The surface of interest combines a helix face with the loop that follows it. The helix supplies Leu69, His70, Pro72, Leu74, Leu75, Ala76, Arg78, Glu79 and Lys80; the loop runs from Ser82 to Pro89 and leads into Val91 on a strand. Lys17 and Ala20, on another helix, lie at the edge. Greasy leucines thus sit beside two basic residues and one acidic one. The target is an antibiotic biosynthesis monooxygenase from Desulfovibrio, and the binder is an antibody Fv, with heavy chain HC and light chain LC, each numbered sequentially from its first residue. Nobody has measured binding here: structures and effects alike are computed predictions.

Target sequence: MTSHVRVTAVLIALPGKSDAVKAAIETVVPHTRKEEGCIQYDPHRCTTDSNKFLFFEEWVSQDHLDAHLHQPHLLAFREKVSGLLAHAPEVLVWKPL

Starting Fv, the first working design: VH: QVQLVQSGAEVKKPGASVKVSCKASGYTFTDYVISWVRQAPGQGLEWMGVIDDEGITAYAQKLQGRVTMTTDTSTSTAYMELRSLRSDDTAVYYCARWLDKAEKVWGQGTTVTVSS VL: DIQMTQSPSSLSASVGDRVTITCRASEDVVIFLSWYQQKPGKAPKLLIYAADYLQTGVPSRFSGSGSGTDFTLTISSLQPEDFATYYCQQLFYMPTFGQGTKLEIK

A model of the two together, with the target as the first chain:
């Protein structure tokens, strides 16, 4: 029963684009939270660098995460946001200790 | 059925501007992202940028400062304006959007020729 | 910037052949890779999104595979209407297309 998949994603906005990134995140979050198997999908803005954003994610299984990665709302979000970023997103999958 | 219909071909001189329109029909023009892609003669596809229904834009870095994308929701039309045209901006310009259920629809393309 | 390199750049094949086209990303793009078909004078048409999901209405002879940096488009039994140029595109960071693969009749 400890097969939940935990993910962090870090997005760094281009100078002057952080509010646009925030708005795009606010649009995708409600759609993602309705997906089957979504336990946690929480965006954050860094307190010392307003261009930096972090998602904490938890999914019931790898199959649920894989399904999330195929959703139209995520594909549209990625096409929009990928042009607003200073770097490629850092996406990591985690195991609890 | 969703269609994207683009404005007609344009011939421009270097230094001029061009504004291409992309009108959506057959669907509610909300919660969308319109992308723009161009293709120079005999070349591959090049992503130019995107605009959403709230007017948020992102542009390819090489075009930053020369391109402006806008929308008019009352007419369901997206616009792409490229300024300070050069001969290497000669291309077919396409608009495209994602629909629900991961369908992507493209406009027919607009040929822009920049010649001195 | 993430560079997308397709192989081969061109390919000759006969109706009924199995064809494979590869796409390599210079950085990990996870599964955010699409395949497009383009015929002369026409807009591109989406075939495959998220590496291996067929767009609605695309024939089942088309399939995609891969993740990370290495991706493959396969046409299991080539049909006359499949002669076209094929492009991959990543949507992970600053969307970029591959250079294209021209598929010609032998």
């Amino acid at each position: 029963m400890t097969s939940h998949v935990r993910v962090t994603a870090v997005l760094i906005a281009l100078p002057g684009k952080s509010d646009a990134v925030k708005a795009a995140i606010e649009t995708v979050v409600p759609h993602t939270r309705k997906e089957e198997g979504c336990i946690q999908y929480d965006p954050h803005r860094c307190t010392t660098d307003s261009n930096k954003f972090l998602f904490f994610e938890e999914w019931v299984s790898q199959d649920h995460l894989d399904a999330h990665l195929h959703q139209p709302h995520l594909l549209a979000f990625r096409e929009k946001v990928s042009g607003l970023l200073a770097h490629a997103p850092e996406v990591l999958v985690w195991k609890p200790l | 059925q969703v269609q994207l219909v683009q404005s007609g071909a344009e011939v421009k001189k270097p230094g001029a501007s061009v504004k291409v329109s992309c009108k959506a029909s057959g669907y509610t023009f909300t919660d969308y992202v319109i992308s723009w892609v161009r293709q120079a003669p005999g070349q591959g596809l090049e992503w130019m940028g995107v605009i959403d229904d709230e007017g948020i834009t992102a542009y390819a870095q090489k075009l930053q400062g020369r391109v402006t994308m806008t929308t008019d929701t009352s007419t369901s039309t997206a616009y792409m304006e490229l300024r300070s045209l050069r001969s290497d901006d000669t291309a077919v310009y396409y608009c495209a959007r994602w629909l629900d259920k991961a369908e992507k629809v493209w406009g027919q393309g607009t040929t822009v020729t920049v010649s001195s | 910037d993430i560079q997308m390199t397709q192989s081969p750049s061109s390919l000759s094949a006969s109706v009924g052949d199995r064809v494979t086209i590869t796409c390599r990303a210079s950085e990990d793009v996870v599964i955010f890779l699409s395949w497009y078909q383009q015929k002369p004078g026409k807009a591109p048409k989406l075939l495959i999104y998220a590496a291996d999901y067929l767009q609605t209405g695309v024939p089942s002879r088309f399939s995609g595979s891969g993740s990370g940096t290495d991706f493959t488009l396969t046409i299991s039994s080539l049909q006359p209407e499949d002669f076209a140029t094929y492009y991959c595109q990543q949507l992970f960071y600053m969307p970029t297309f591959g250079q294209g693969t021209k598929l010609e009749i032998k």

Problem: Is the HC p.Ala58Val + HC p.Leu99Pro variant better, worse or the same as the working design for binding the target?

Solution: Much worse, by prediction, so the working design stays as it is. HC Ala58, in CDR-H2, packs against target Gly83 and Leu84, while HC Leu99, in CDR-H3, only grazes target Pro72. The model gives no reliable placement for the variant, so its new contacts cannot be read. One possible reason is that valine is bulkier than alanine where the loop lies close. The trial cannot separate the two replacements.

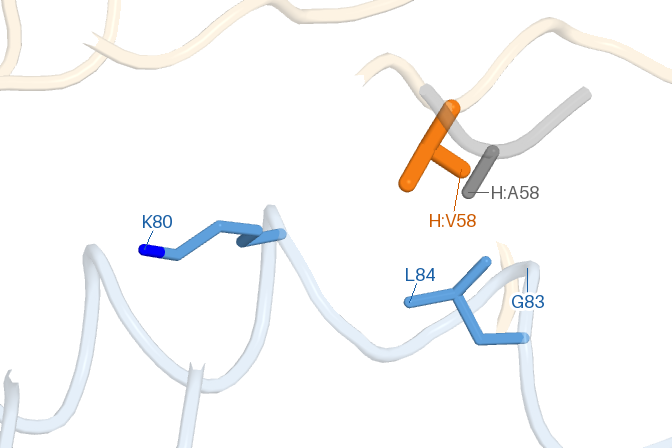
HC p.Ala58Val in close-up: old side chain grey, new one orange, target Lys80, Gly83 and Leu84 blue. Throughout, dashed lines are the polar contacts of just the one model drawn; the text goes by what most predictions agree on, which may be fewer bonds.

Problem: How does HC p.Asp52Tyr + HC p.Ala102Gly + LC p.Phe32Lys change affinity for the target?

Solution: It probably lowers it by a wide margin, and none of the three is kept. HC Asp52, in CDR-H2, forms a salt bridge with target Lys80. HC Ala102, in CDR-H3, makes slight contact with target Pro72 and Leu75. LC Phe32, in CDR-L1, packs on target Leu69 and Arg78. The variant's pose is too uncertain to show what replaces these contacts. Charge offers a plausible reason: tyrosine cannot pair with Lys80 as aspartate does, and the new lysine brings a positive charge towards Arg78.

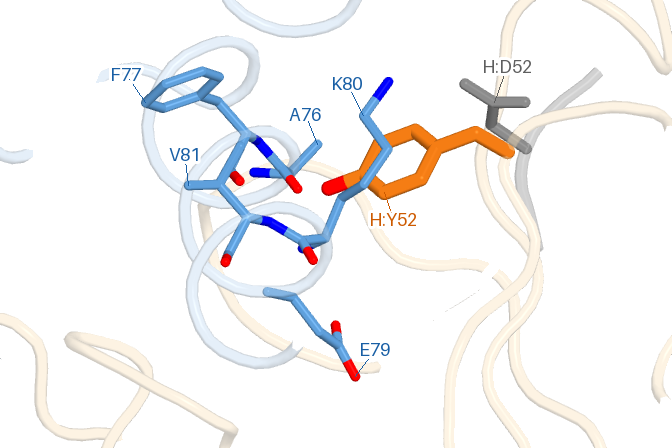
HC p.Asp52Tyr laid onto the earlier design's pose, with target Ala76, Phe77, Glu79, Lys80 and Val81.

Problem: Does HC p.Ile56Val + LC p.Tyr53Asn favour binding or disfavour it?

Solution: The prediction is that it disfavours it, and the working design is unchanged. HC Val56, in CDR-H2, still packs on target Ala20, as isoleucine does. LC Asn53, in CDR-L2, still packs on target His70 and adds a hydrogen bond to it. What disappears is elsewhere: HC Val50 no longer packs on target Glu79 and Lys80. That loss may outweigh the added hydrogen bond, though the contacts do not show which replacement causes it.

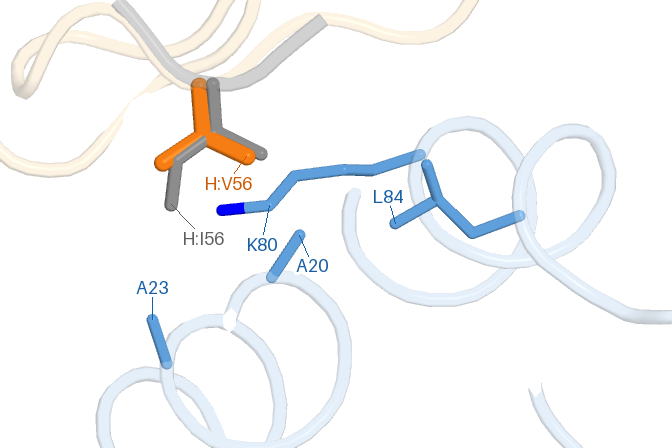
HC p.Ile56Val in close-up, with target Ala20, Ala23, Lys80 and Leu84.

Problem: What happens to binding of the target when the binder carries HC p.Asp52Tyr + LC p.Asp52Gln?

Solution: Binding probably deteriorates sharply, and both aspartates stay. They share a number but not a place: HC Asp52 pairs with target Lys80, whereas LC Asp52, in CDR-L2, lies at the fringe of target His70. No trustworthy pose emerges for the variant. Both replacements remove a negative charge, and the loss of the HC partner for Lys80 is the likelier cost, since that is the established salt bridge.

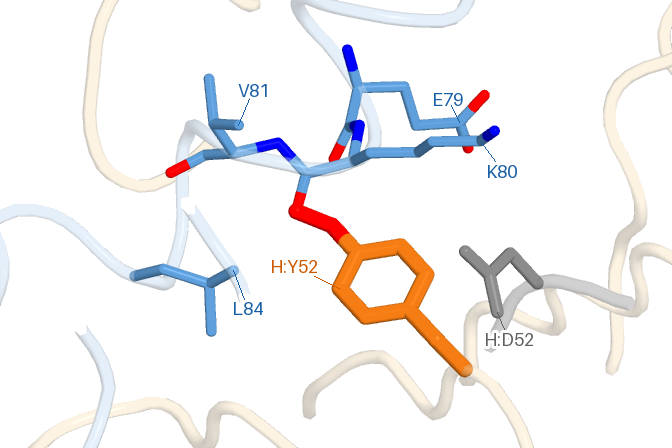
HC p.Asp52Tyr in close-up, with target Glu79, Lys80, Val81 and Leu84.

Problem: Is the LC p.Phe32Leu + LC p.Phe92Tyr variant better, worse or the same as the working design?

Solution: Worse, the model predicts, so both phenylalanines remain. LC Leu32 keeps its packing on target Arg78 but loses Leu69. LC Tyr92, in CDR-L3, gains hydrogen bonds, one from its own backbone to target Arg78 and one from its side chain to the backbone of target Pro89, yet it stops packing on target Val91. LC Met94 also loses its backbone hydrogen bond with target Ser82. Perhaps the lost greasy packing matters more here than the added polar contacts.

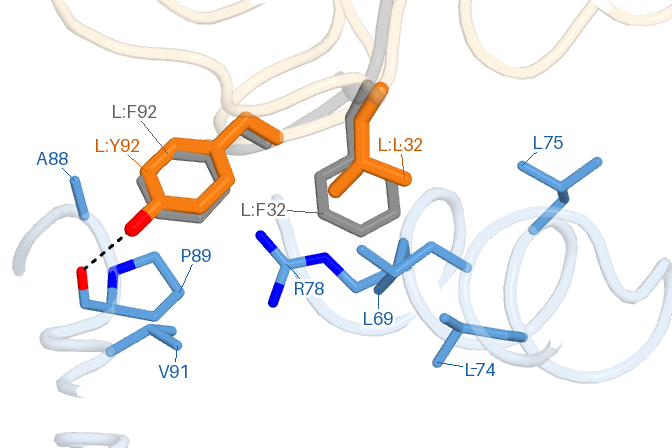
LC p.Phe32Leu and LC p.Phe92Tyr, with target Leu69, Leu74, Leu75, Arg78, Ala88, Pro89 and Val91.

Problem: How does HC p.Asp52Gln + LC p.Phe92Val change affinity for the target?

Solution: It probably lowers it greatly, and neither replacement is carried forward. The working design has HC Asp52 bridging to target Lys80 and LC Phe92 packing on target Arg78, Ala88, Pro89 and Val91. The variant has no dependable pose to compare. Glutamine is polar but uncharged, so it cannot restore the salt bridge; that may contribute, alongside whatever valine costs at position 92.

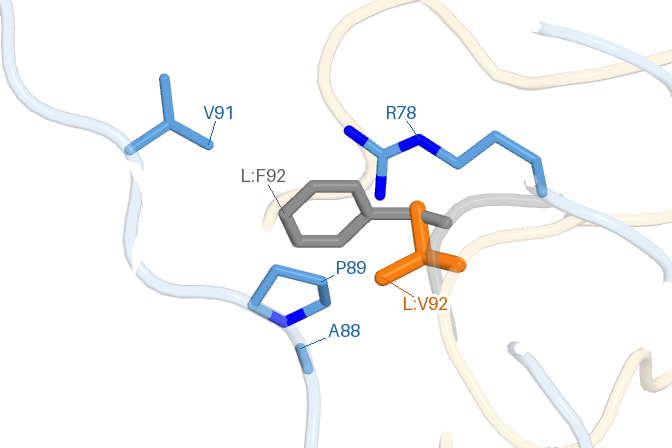
LC p.Phe92Val in close-up, with target Arg78, Ala88, Pro89 and Val91.

Problem: Does HC p.Val50Leu + LC p.Tyr93Asn favour binding or disfavour it?

Solution: It is expected to disfavour it, and the working design stands. HC Leu50, in CDR-H2, only skims target Glu79 and Lys80, where valine packs. LC Tyr93, in CDR-L3, packs along target Leu85, Ala86, His87 and Ala88 and hydrogen-bonds through its side chain to the backbone of Ala86; LC Asn93 keeps only Ala88. LC Phe32 also loses target Leu69. The small, polar asparagine probably cannot cover the loop as an aromatic ring does.

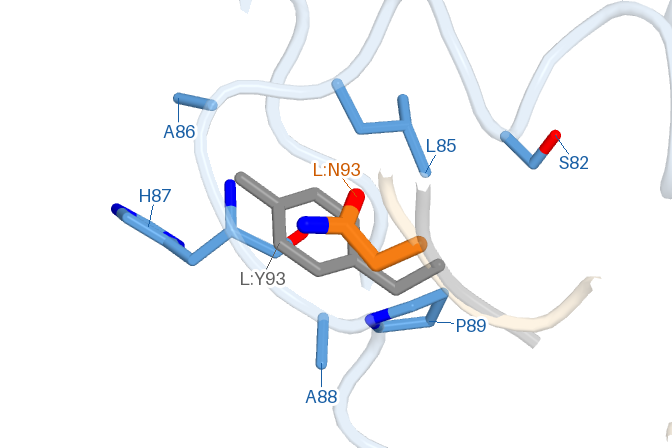
LC p.Tyr93Asn in close-up, with target Ser82, Leu85, Ala86, His87, Ala88 and Pro89.

Problem: What happens to binding of the target when the binder carries LC p.Phe32Arg + LC p.Leu91Gln?

Solution: Binding probably deteriorates badly, and neither is kept. LC Phe32 packs on target Leu69 and Arg78, and LC Leu91, in CDR-L3, on target Glu79. The variant's complex is not predicted with confidence, so its contacts remain unknown. Placing arginine near target Arg78 sets like charges together, a reasonable suspect, but the effect of glutamine is not isolated.

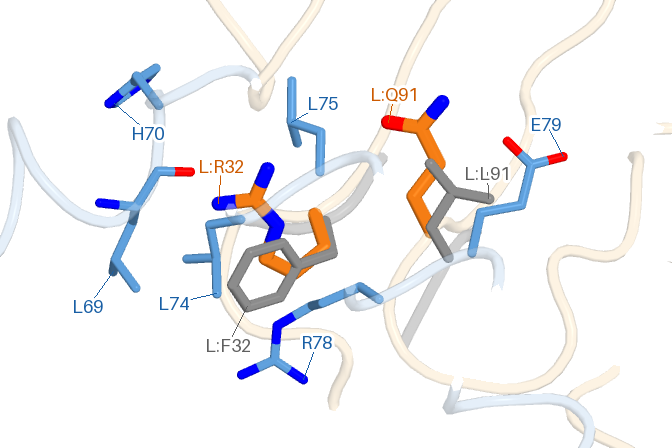
LC p.Phe32Arg and LC p.Leu91Gln laid onto the earlier design's pose, with target Leu69, His70, Leu74, Leu75, Arg78 and Glu79.

Problem: Is the LC p.Ile31Asn + LC p.Phe32Leu variant better, worse or the same as the working design?

Solution: Far worse, according to the prediction, so both CDR-L1 residues stay. LC Asn31 still packs on target Leu69 and even gains a hydrogen bond to target His70. LC Leu32 holds target Arg78 but gives up Leu69. Less greasy cover over Leu69 may hurt, but these modest changes do not explain so large a drop.

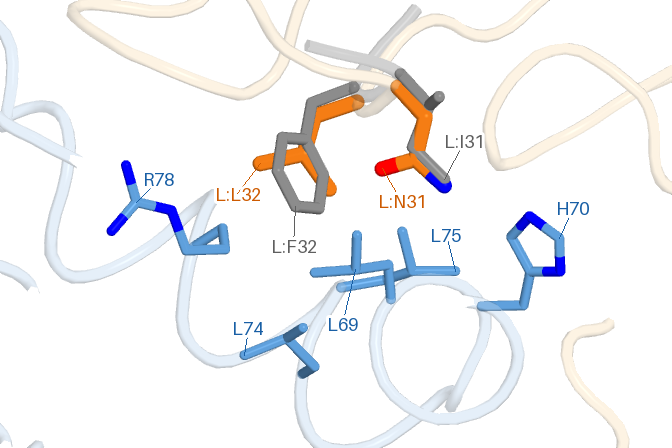
LC p.Ile31Asn and LC p.Phe32Leu, with target Leu69, His70, Leu74, Leu75 and Arg78.

Problem: How does LC p.Phe32Ile + LC p.Tyr53Asn change affinity for the target?

Solution: It probably lowers it substantially, and the working design is untouched. The old side chains pack on target Leu69 and Arg78 (LC Phe32) and on target His70 (LC Tyr53). With no settled pose, the new contacts cannot be judged. Both replacements remove an aromatic ring, which may be the shared weakness.

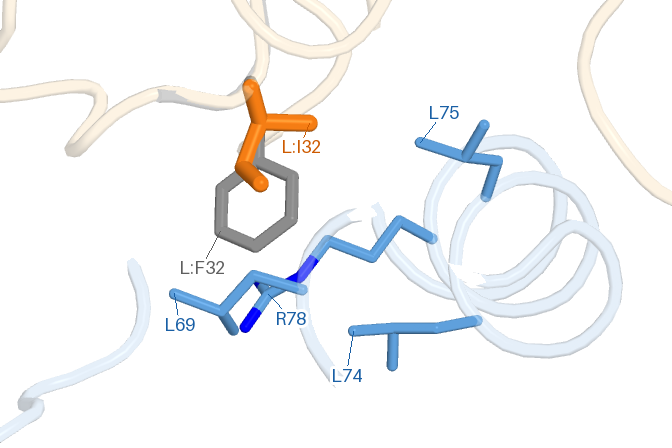
LC p.Phe32Ile laid onto the earlier design's pose, with target Leu69, Leu74, Leu75 and Arg78.

Problem: Does LC p.Ala50Thr + LC p.Leu91Asp favour binding or disfavour it?

Solution: It favours it, by prediction, and both replacements enter the working design. LC Thr50, in CDR-L2, keeps alanine's packing and backbone hydrogen bond to target His70 and adds a second hydrogen bond there. LC Asp91 gives up leucine's packing on target Glu79 and forms a salt bridge with target Arg78. Opposite charges meeting at Arg78 plausibly help, though the pair is tested only together.

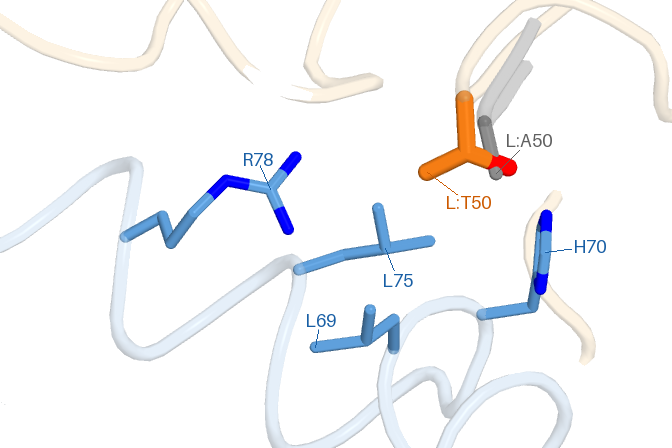
LC p.Ala50Thr in close-up, with target Leu69, His70, Leu75 and Arg78.

Problem: What happens to binding of the target when the binder carries HC p.Asp31Pro + LC p.Thr50Ser + LC p.Pro95Tyr?

Solution: Binding probably deteriorates markedly, so LC Thr50 and the other two residues stay. HC Pro31, in CDR-H1, newly packs on target Thr27, and LC Tyr95, in CDR-L3, adds contacts with target Glu79 to the packing on Ser82 that proline already has. LC Ser50, however, merely brushes target Leu69 and His70, losing both hydrogen bonds, and HC Ile56 lets go of target Ala20. Serine's smaller side chain may hold His70 less well, but blame cannot be assigned to one replacement.

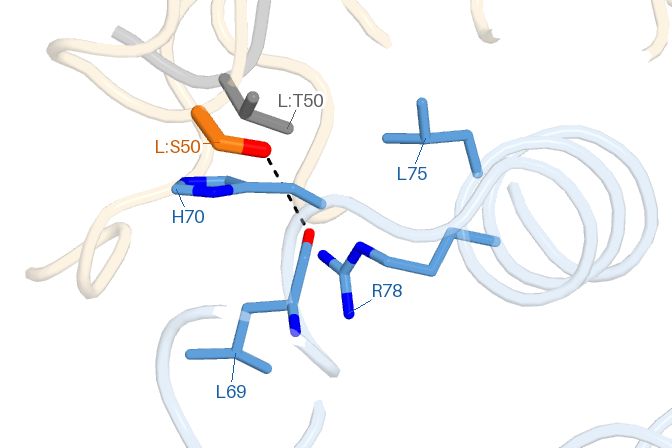
LC p.Thr50Ser in close-up, with target Leu69, His70, Leu75 and Arg78.

Problem: Is the HC p.Ala58Gly + LC p.Val30Ile variant better, worse or the same as the working design?

Solution: Better, the model predicts, and both are carried forward. HC Gly58 itself touches target Ser82, Gly83 and Leu84 only lightly, but HC Trp47 and HC Val50 now pack on Ser82, and HC Ile56 on Leu84. LC Ile30, in CDR-L1, gains packing on target Val91. There are losses too: the HC Ser35 and HC Lys104 links to target Glu79, and the LC Met94 hydrogen bond with Ser82. Glycine's small size may let neighbouring residues settle against the loop.

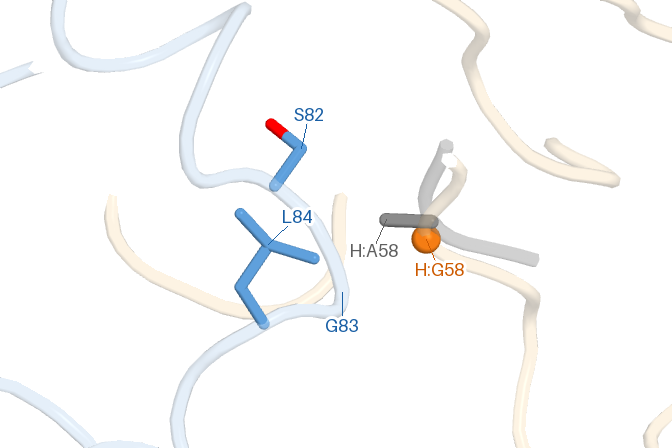
HC p.Ala58Gly in close-up, with target Ser82, Gly83 and Leu84.

Problem: How does HC p.Asp31Gln + HC p.Gly58Asn change affinity for the target?

Solution: It probably lowers it heavily, and HC Gly58 stays. HC Gln31 makes only faint contact with target Thr27 and His31. HC Asn58 packs on target Gly83, but HC Trp47 and HC Val50 lose Ser82, and LC Phe32 loses target Leu74. The larger side chain at 58 may push its neighbours off the loop.

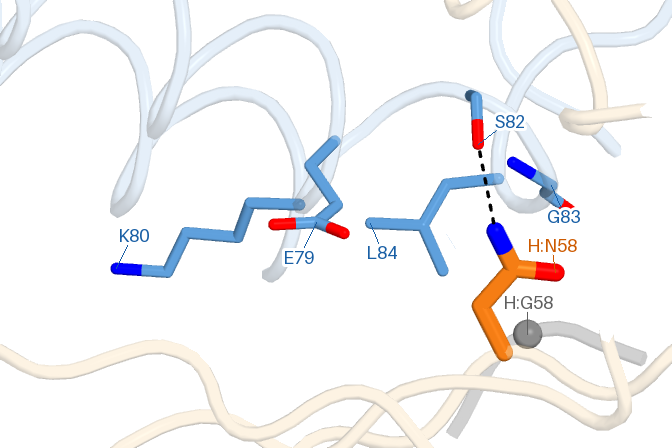
HC p.Gly58Asn in close-up, with target Glu79, Lys80, Ser82, Gly83 and Leu84.

Problem: Does HC p.Thr57Ala + LC p.Tyr53Phe + LC p.Tyr93Phe favour binding or disfavour it?

Solution: It is predicted to favour it, and all three join the working design. HC Ala57, in CDR-H2, loses threonine's backbone hydrogen bond to target Lys17. LC Phe53 still packs on target His70. LC Phe93 loses the side-chain hydrogen bonds to the backbone of target Leu85, Ala86 and His87 but packs on the whole stretch from Leu85 to Pro89. HC Tyr32 gains target Leu75 and Ala76, while HC Val50, Ile56 and Trp98 each lose a contact. Perhaps a purely greasy ring suits this loop, though the gain belongs to the trio.

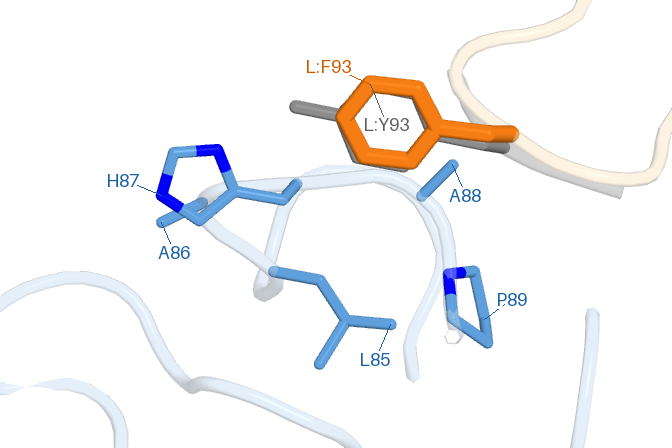
LC p.Tyr93Phe in close-up, with target Leu85, Ala86, His87, Ala88 and Pro89.

The last working design is the overall best, predicted to bind far better than the starting Fv. It carries HC p.Thr57Ala + HC p.Ala58Gly + LC p.Val30Ile + LC p.Ala50Thr + LC p.Tyr53Phe + LC p.Leu91Asp + LC p.Tyr93Phe.

Final Fv: VH: QVQLVQSGAEVKKPGASVKVSCKASGYTFTDYVISWVRQAPGQGLEWMGVIDDEGIAGYAQKLQGRVTMTTDTSTSTAYMELRSLRSDDTAVYYCARWLDKAEKVWGQGTTVTVSS VL: DIQMTQSPSSLSASVGDRVTITCRASEDVIIFLSWYQQKPGKAPKLLIYTADFLQTGVPSRFSGSGSGTDFTLTISSLQPEDFATYYCQQDFFMPTFGQGTKLEIK

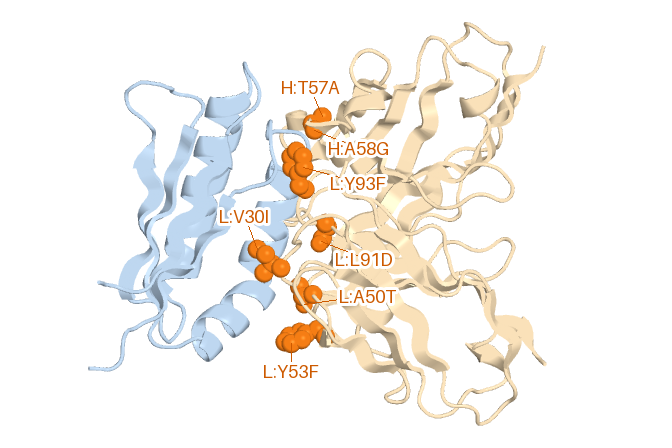
The whole final complex, target pale blue and binder pale orange, with side chains that differ from the start as orange spheres.

What does this target want from a binder? The predictions favour acidic side chains opposite its basic residues: HC Asp52 for Lys80 and LC Asp91 for Arg78. They favour aromatic rings at LC 32, 53, 92 and 93, with phenylalanine in all four places at the end, covering Leu69, His70 and the loop from Leu85 to Pro89. Threonine at LC 50 suits His70, and isoleucine at LC 30 and 31 suits Val91 and Leu69. At HC 58, small is favoured, so that HC Trp47 and Ile56 can pack on Ser82 and Leu84. The predictions advise against uncharged replacements at HC 52, basic or aliphatic ones at LC 32, asparagine at LC 53 or 93, and bulk at HC 58. An extra hydrogen bond is no guarantee of improvement. Every trial combines replacements, so these remain lessons about consistent patterns, not proven effects of single residues.